# Nanobody substitutions against a HicA family toxin

Target, an addiction module toxin of the HicA family: MPVSGKEFCRVLSQNGWYLARVSGSHHIYKHEDLNKIATIPIHGSRDLRYGTYKKLLKDTGLTEDDF

Starting nanobody, numbered sequentially along its chain: QVQLVETGGGLVQPGGSLRLSCTASGFTKKLNFLTWYRQAPGKQRELVAVISYGGNLINYTDSVRGRFTISRDNTKNMVYLQMNSLKPEDTAVYYCNVRGNDSWGQGTQVTVSS

The two are predicted to dock like this:
């Protein structure tokens, strides 16, 4: 089940991702060990769209039960 | 407290292979981003390889890329490091860990020498 962008970012931070910069509504996270970037759209407390949520799970290595 | 036990080290000739294993226990949440590190005498511990819980994100330090393969078995809570084409420069104590865990295992010694 999708979560908000804010919640996604909170869990990202618990898994080795850090906030590198903010560009408008987009929060850009980096993972030091993976040398990867993830961009999380933040729209208040609104849940991520399902497709975006699933893509972000794959891009970040998080799974549904991380939430 | 997460506990990690490394096994599989040994003495091997240059060009040889070893497979390291790491068993994790004592965790209450699944372990994401299991990582192999190594530490040679007089050097700082360095990252060797990292793997996500689902196995879809993997990275290696440049000096081992193409020679080492990290994998994991989530049903056994194990992570592996297949080390091929070993070089004397790979000689180190190898450790596994997970981000945020301050407890380290004893490590397993890998010695590559002719």
């Amino acid at each position: 089940m999708p979560v908000s962008g804010k919640e996604f970012c909170r869990v990202l931070s618990q898994n080795g991702w850090y906030l590198a910069r903010v560009s408008g509504s987009h929060h850009i996270y980096k993972h030091e060990d993976l040398n990867k970037i993830a961009t999380i759209p933040i729209h208040g407390s609104r849940d991520l769209r399902y497709g975006t949520y699933k893509k972000l799970l794959k891009d970040t290595g998080l799974t549904e039960d991380d939430f | 407290q997460v506990q990690l036990v490394e096994t599989g080290g040994g003495l091997v000739q240059p060009g040889g292979s070893l497979r390291l294993s790491c068993t994790a226990s004592g965790f209450t949440k699944k372990l994401n981003f299991l990582t192999w590190y190594r530490q040679a005498p007089g050097k700082q511990r360095e990252l060797v390889a990292v793997i996500s819980y689902g196995g879809n994100l993997i990275n290696y330090t440049d000096s081992v890329r193409g020679r080492f393969t990290i994998s994991r078995d989530n049903t056994k809570n194990m992570v592996y490091l297949q080390m091929n084409s070993l070089k004397p420069e790979d000689t180190a104590v190898y450790y596994c860990n997970v981000r945020g865990n301050d407890s380290w295992g004893q490590g397993t010694q890998v010695t590559v020498s002719s």

All structures and binding outcomes here are computed, and none is measured.

## CDR1 and CDR2 along the target's loops

Relative to the starting design, Lys30Arg+Asn59Asp is predicted to bind worse. In the binder's CDR1, Arg30 keeps lysine's bonds to target Thr63 and Asp65 but loses the salt bridge to Asp66. In CDR2, Asp59 trades a hydrogen bond to the target's Asp33 backbone for one to the Asn35 backbone. Either substitution could be responsible.

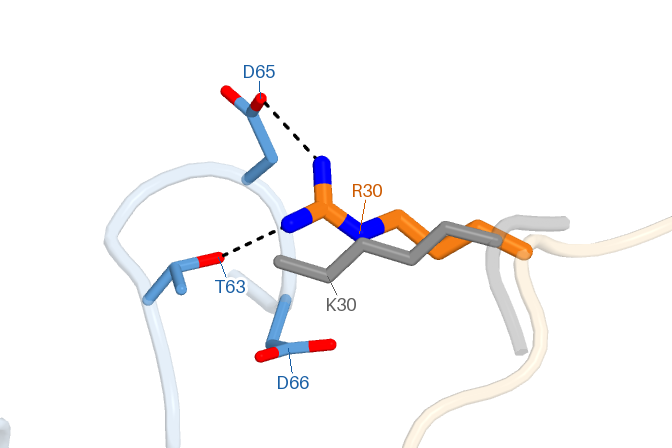
Lys30Arg beside target Thr63, Asp65 and Asp66, with the old side chain gray, the new one orange and target residues blue. Throughout, dashed lines are the polar contacts of just the one model drawn; some don't hold up in repeat predictions, and the text doesn't count them.

Versus the running best, still the starting design, the Phe33Leu+Leu57Asn mutant is predicted to be a much weaker binder. It has no reliable modelled pose. Binder Phe33 originally rests against target Asn15, His31 and Leu34, and binder Leu57 against Leu34, Lys36, Thr60 and Gly61. Shrinking one and making the other polar plausibly undermines the hydrophobic packing around Leu34.

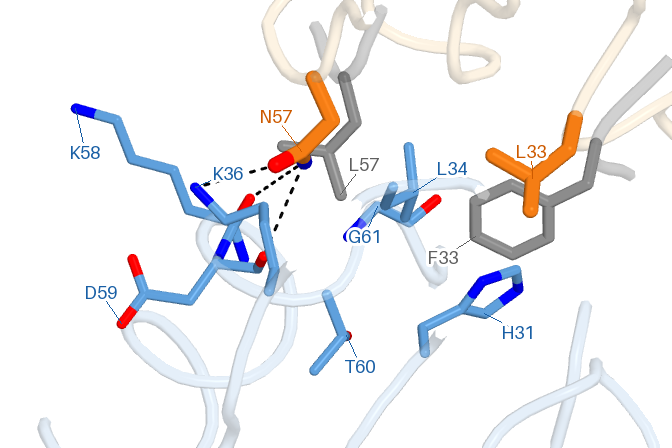
Phe33Leu and Leu57Asn near target His31, Leu34, Lys36 and Gly61.

Ser52Leu+Leu57Ile: a far worse binder in the prediction. Again the nanobody cannot be placed reliably. Its Ser52 only grazes target Gly61, and leucine may be too bulky there. Alternatively, isoleucine's branch near the backbone may fit poorly where Leu57 sat.

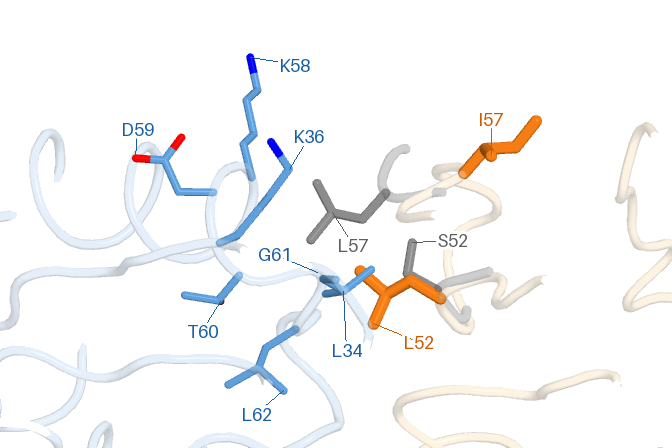
Ser52Leu and Leu57Ile, laid onto the earlier design's pose, near target Leu34, Lys36, Thr60 and Gly61.

Asn59Leu is expected to make the binder less potent at binding the target. Leucine still lies against target Leu34, but cannot form asparagine's hydrogen bond to the Asp33 backbone. Binder Lys30 also lets go of Thr63 and Asp66. The lost backbone bond suggests that position 59 needs more than nonpolar contact.

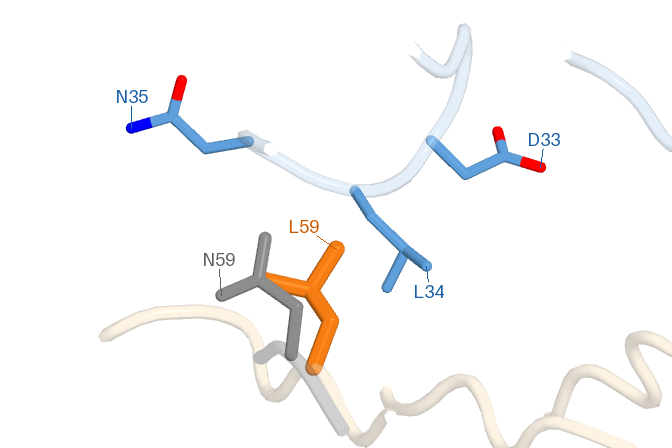
Asn59Leu beside target Asp33, Leu34 and Asn35.

Relative to the running best, Leu57Val+Ile58Leu is predicted to bind about the same. Valine keeps contact with target Leu34, Lys36 and Gly61, though not Thr60. Binder position 58 goes from brushing Leu34 to having no lasting contact. Binder Phe33 and Ser52 now settle against Gly61, perhaps compensating. The running best is unchanged.

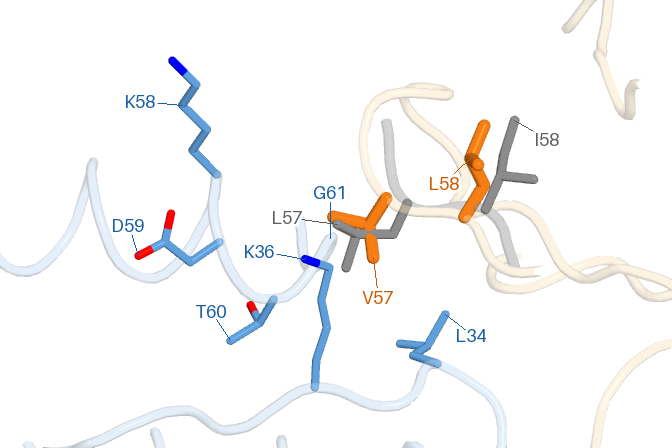
Leu57Val and Ile58Leu near target Leu34, Lys36, Thr60 and Gly61.

Versus the running best, the Asn56Phe+Asn59Ile mutant is computed to be a far weaker binder. No dependable pose emerges. The two CDR2 asparagines hydrogen-bond to the target backbone, Asn56 at Lys58 and Asn59 at Asp33. Neither replacement side chain can do this, which may leave the loop poorly anchored.

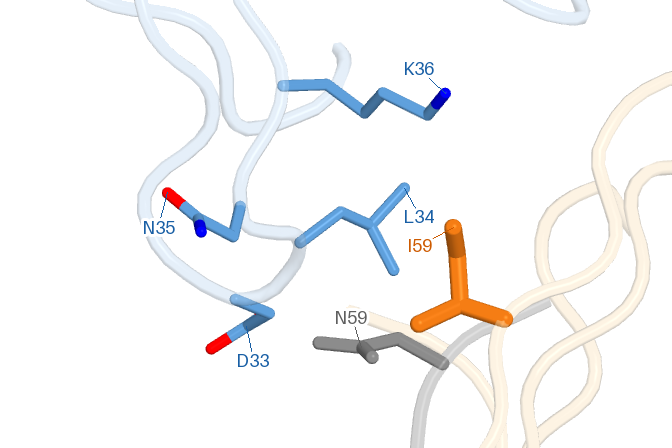
Asn59Ile beside target Asp33, Leu34, Asn35 and Lys36.

Lys30Tyr+Asn56Gln: a worse binder, as modelled. Tyr30 lacks lysine's charge and gives up its bonds to target Thr63, Asp65 and Asp66. Gln56, one carbon longer than asparagine, only skims target Lys58 and loses the backbone hydrogen bond. Both losses could contribute.

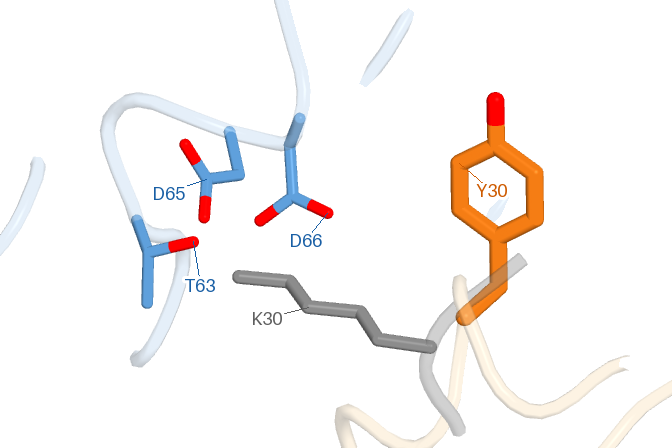
Lys30Tyr beside target Thr63, Asp65 and Asp66.

Leu57Arg is predicted to leave the binder far less potent. This substitution alone removes any trustworthy pose. A long, charged side chain probably fits badly between target Leu34 and Gly61, especially beside the positive Lys36.

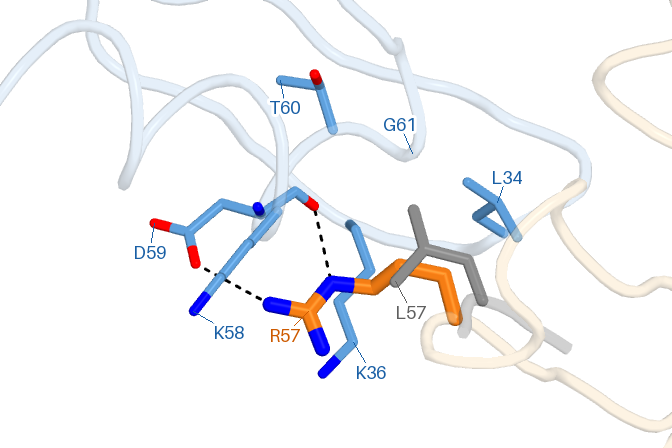
Leu57Arg near target Leu34, Lys36, Thr60 and Gly61.

## Around target Gly61, Thr63 and Asp66

Relative to the running best, Tyr53Arg+Ile58Trp is predicted to bind better. In CDR2, Tyr53 hardly reaches target Thr63, whereas Arg53 lies against it, hydrogen-bonds to it and forms a salt bridge with Asp66. Binder Lys30 gives up those same partners, while binder Asn32 gains a bond to Asp66. Trp58, like isoleucine, only brushes target Leu34. The contacts point to arginine, but the pair does not isolate it. Both substitutions enter the running best.

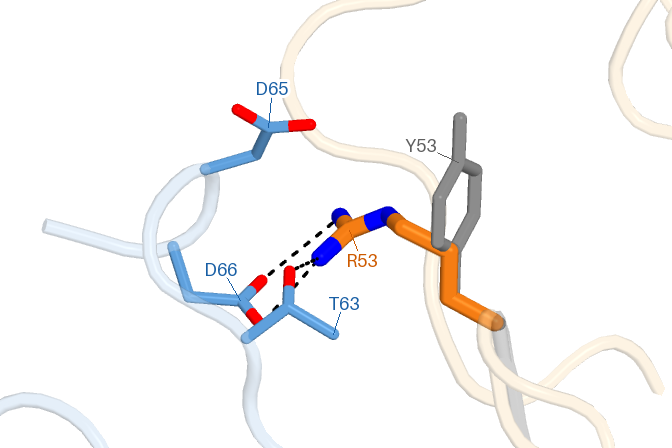
Tyr53Arg beside target Thr63, Asp65 and Asp66.

Versus the running best, the Arg53Gly mutant is expected to be the weaker binder. Glycine loses the bonds to target Thr63 and Asp66, leaving only faint contact with Gly61 and Thr63. This single change supports a real contribution from the arginine side chain.

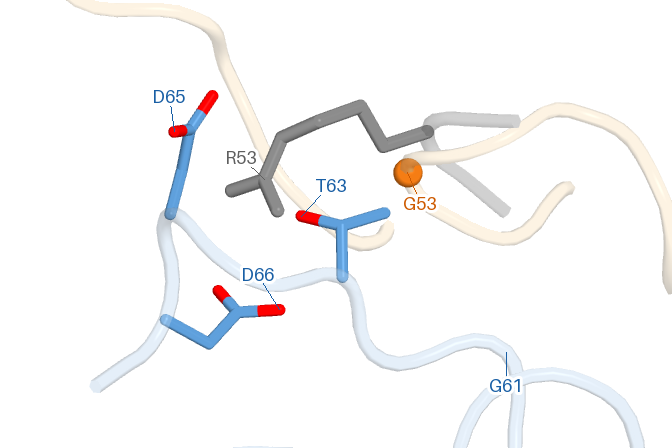
Arg53Gly near target Gly61, Thr63, Asp65 and Asp66.

Asn32Ser+Arg53Tyr: a much worse binder by prediction. In CDR1, the shorter Ser32 retains asparagine's hydrogen bond to target Asp66 but misses the Gly61 backbone. Tyr53 leans on Thr63 without arginine's hydrogen bond or salt bridge. Weakening both polar attachments together may explain the large drop.

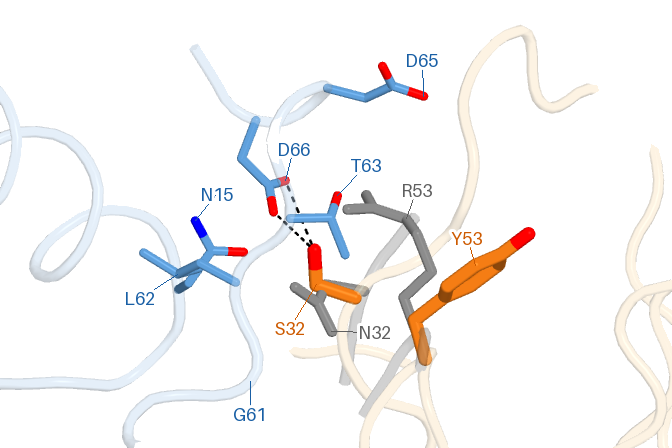
Asn32Ser and Arg53Tyr near target Asn15, Gly61, Thr63 and Asp66.

Phe33Met+Ser52Asn is computed to make the binder much less potent. Phe33 spans target Asn15, Leu34 and Gly61, while methionine holds only Leu34. Asn52 grazes Gly61 as serine does, and binder Asn56 loses its bond to the Lys58 backbone. Losing the broad ring is a plausible cause, though Asn52 may share the blame.

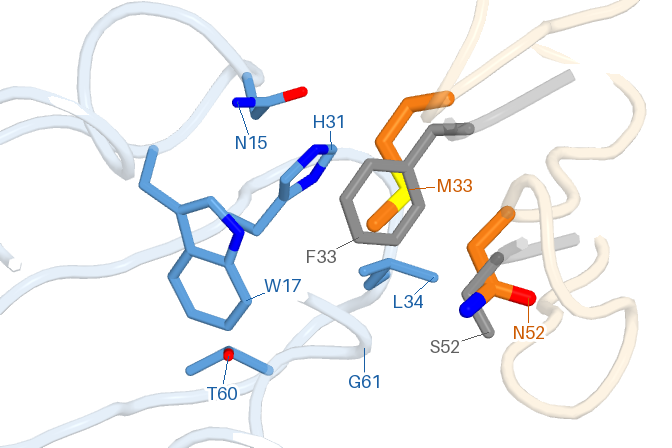
Phe33Met and Ser52Asn near target Asn15, His31, Leu34 and Gly61.

Relative to the running best, Lys30Arg is predicted to bind better. Lysine by now only skims target Asp65, Asp66 and Phe67, and arginine makes no persistent contact, so the contacts do not explain the gain. The same substitution fared worse earlier, alongside Asn59Asp and in a different background. Arg30 is carried forward.

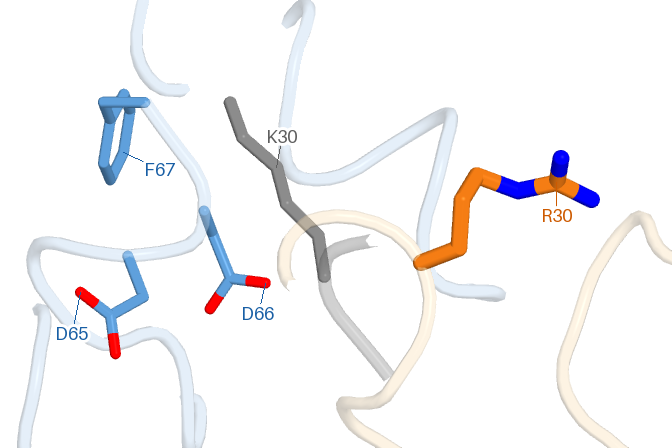
Lys30Arg near target Asp65, Asp66 and Phe67.

Versus the running best, the Ser52Ala+Arg53Gly mutant is modelled as a far weaker binder. Ala52 sits more closely against target Gly61 than serine does, and Gly53 forms a main-chain hydrogen bond with it. These additions apparently cannot replace arginine's hold on Thr63 and Asp66, although alanine's own effect is unknown.

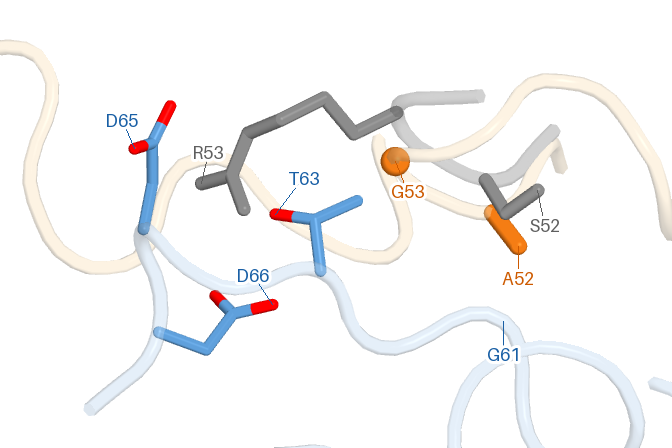
Ser52Ala and Arg53Gly near target Gly61, Thr63, Asp65 and Asp66.

## The surface around target Asn15 and His31

Phe33Tyr: a worse binder in the prediction. The ring keeps target Asn15 and Leu34 and trades Gly61 for His31, and the tyrosine adds hydrogen bonds to Trp17 and the Thr60 backbone. Binder Arg99 slips off target Gly16. The new bonds do not explain the decline, but burying a hydroxyl may cost more than they return.

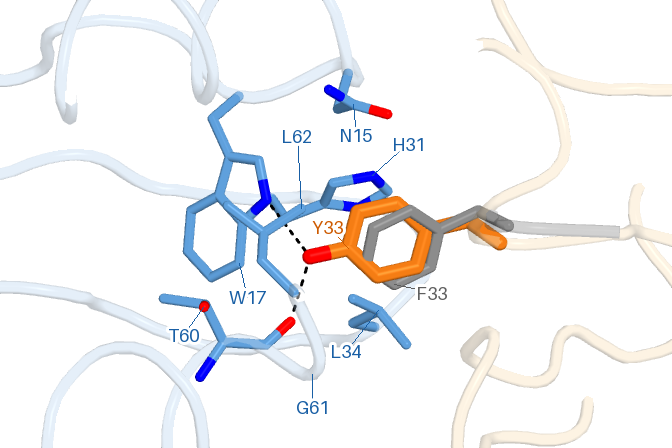
Phe33Tyr among target Asn15, Trp17, His31, Leu34 and Thr60.

Arg53Thr+Arg99Tyr is predicted to make the binder more potent. Thr53 exchanges arginine's Thr63 contacts and salt bridge for hydrogen bonds to target Asp66 and the Gly61 backbone. Binder Asn32 releases both of these, while Arg30 engages Thr63 and Asp65. In CDR3, Tyr99 replaces a salt bridge to target Asp33 with a hydrogen bond and extends its packing from Gly16 to Asn15 and His31. Neither substitution can be credited alone, and both join the running best.

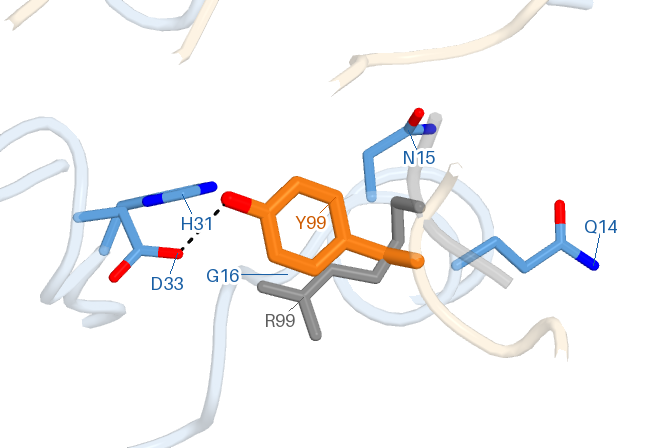
Arg99Tyr beside target Asn15, Gly16, His31 and Asp33.

Relative to the running best, Tyr99Leu is predicted to bind far worse. Leucine touches only target Asn15, losing Gly16, His31 and the hydrogen bond to Asp33. Arginine and tyrosine both reach Asp33, so length and a polar tip probably matter here.

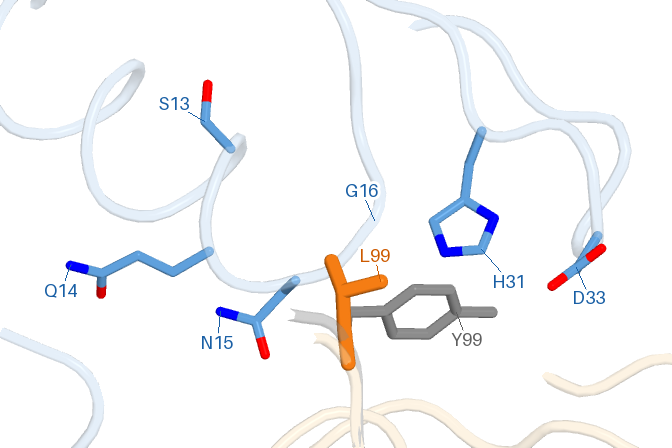
Tyr99Leu near target Asn15, Gly16, His31 and Asp33.

## The whole interface

The best design carries Lys30Arg+Tyr53Thr+Ile58Trp+Arg99Tyr. It is predicted to bind far better than the start, with a confidently modelled interface.

Final sequence: QVQLVETGGGLVQPGGSLRLSCTASGFTKRLNFLTWYRQAPGKQRELVAVISTGGNLWNYTDSVRGRFTISRDNTKNMVYLQMNSLKPEDTAVYYCNVYGNDSWGQGTQVTVSS

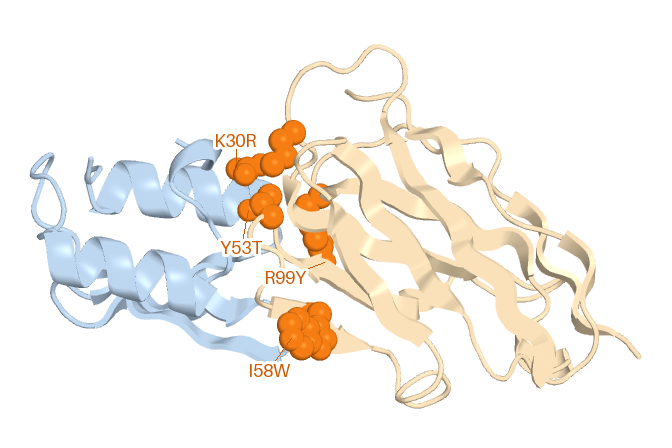
The final complex, with the target pale blue, the binder pale orange and side chains that differ from the start as orange spheres.

The predictions favor a nonpolar center around target Leu34 and Gly61, supplied by binder Phe33 and Leu57, with Val50 also against Leu34. Position 33 does best with phenylalanine, and even an added hydroxyl is disfavored. Position 57 suits leucine and tolerates valine in one paired mutant, but not arginine.

Around this center, they favor hydrogen bonds to the target backbone, from binder Asn56 to Lys58 and from Asn59 to Asp33. Position 53 suits a side chain that bonds to Asp66, either arginine or, alongside Tyr99, threonine. Arg30 finishes beside target Thr63 and the acidic Asp65. Position 99 suits a long side chain with a polar tip, with tyrosine covering Asn15, Gly16 and His31 while bonding to Asp33. Trp58 has no demonstrated role.

They argue against glycine at 53, leucine at 59 or 99, and positive charge at 57. Ser52 is safest left alone, since every mutant changing it is predicted to bind far worse, although always with a second substitution.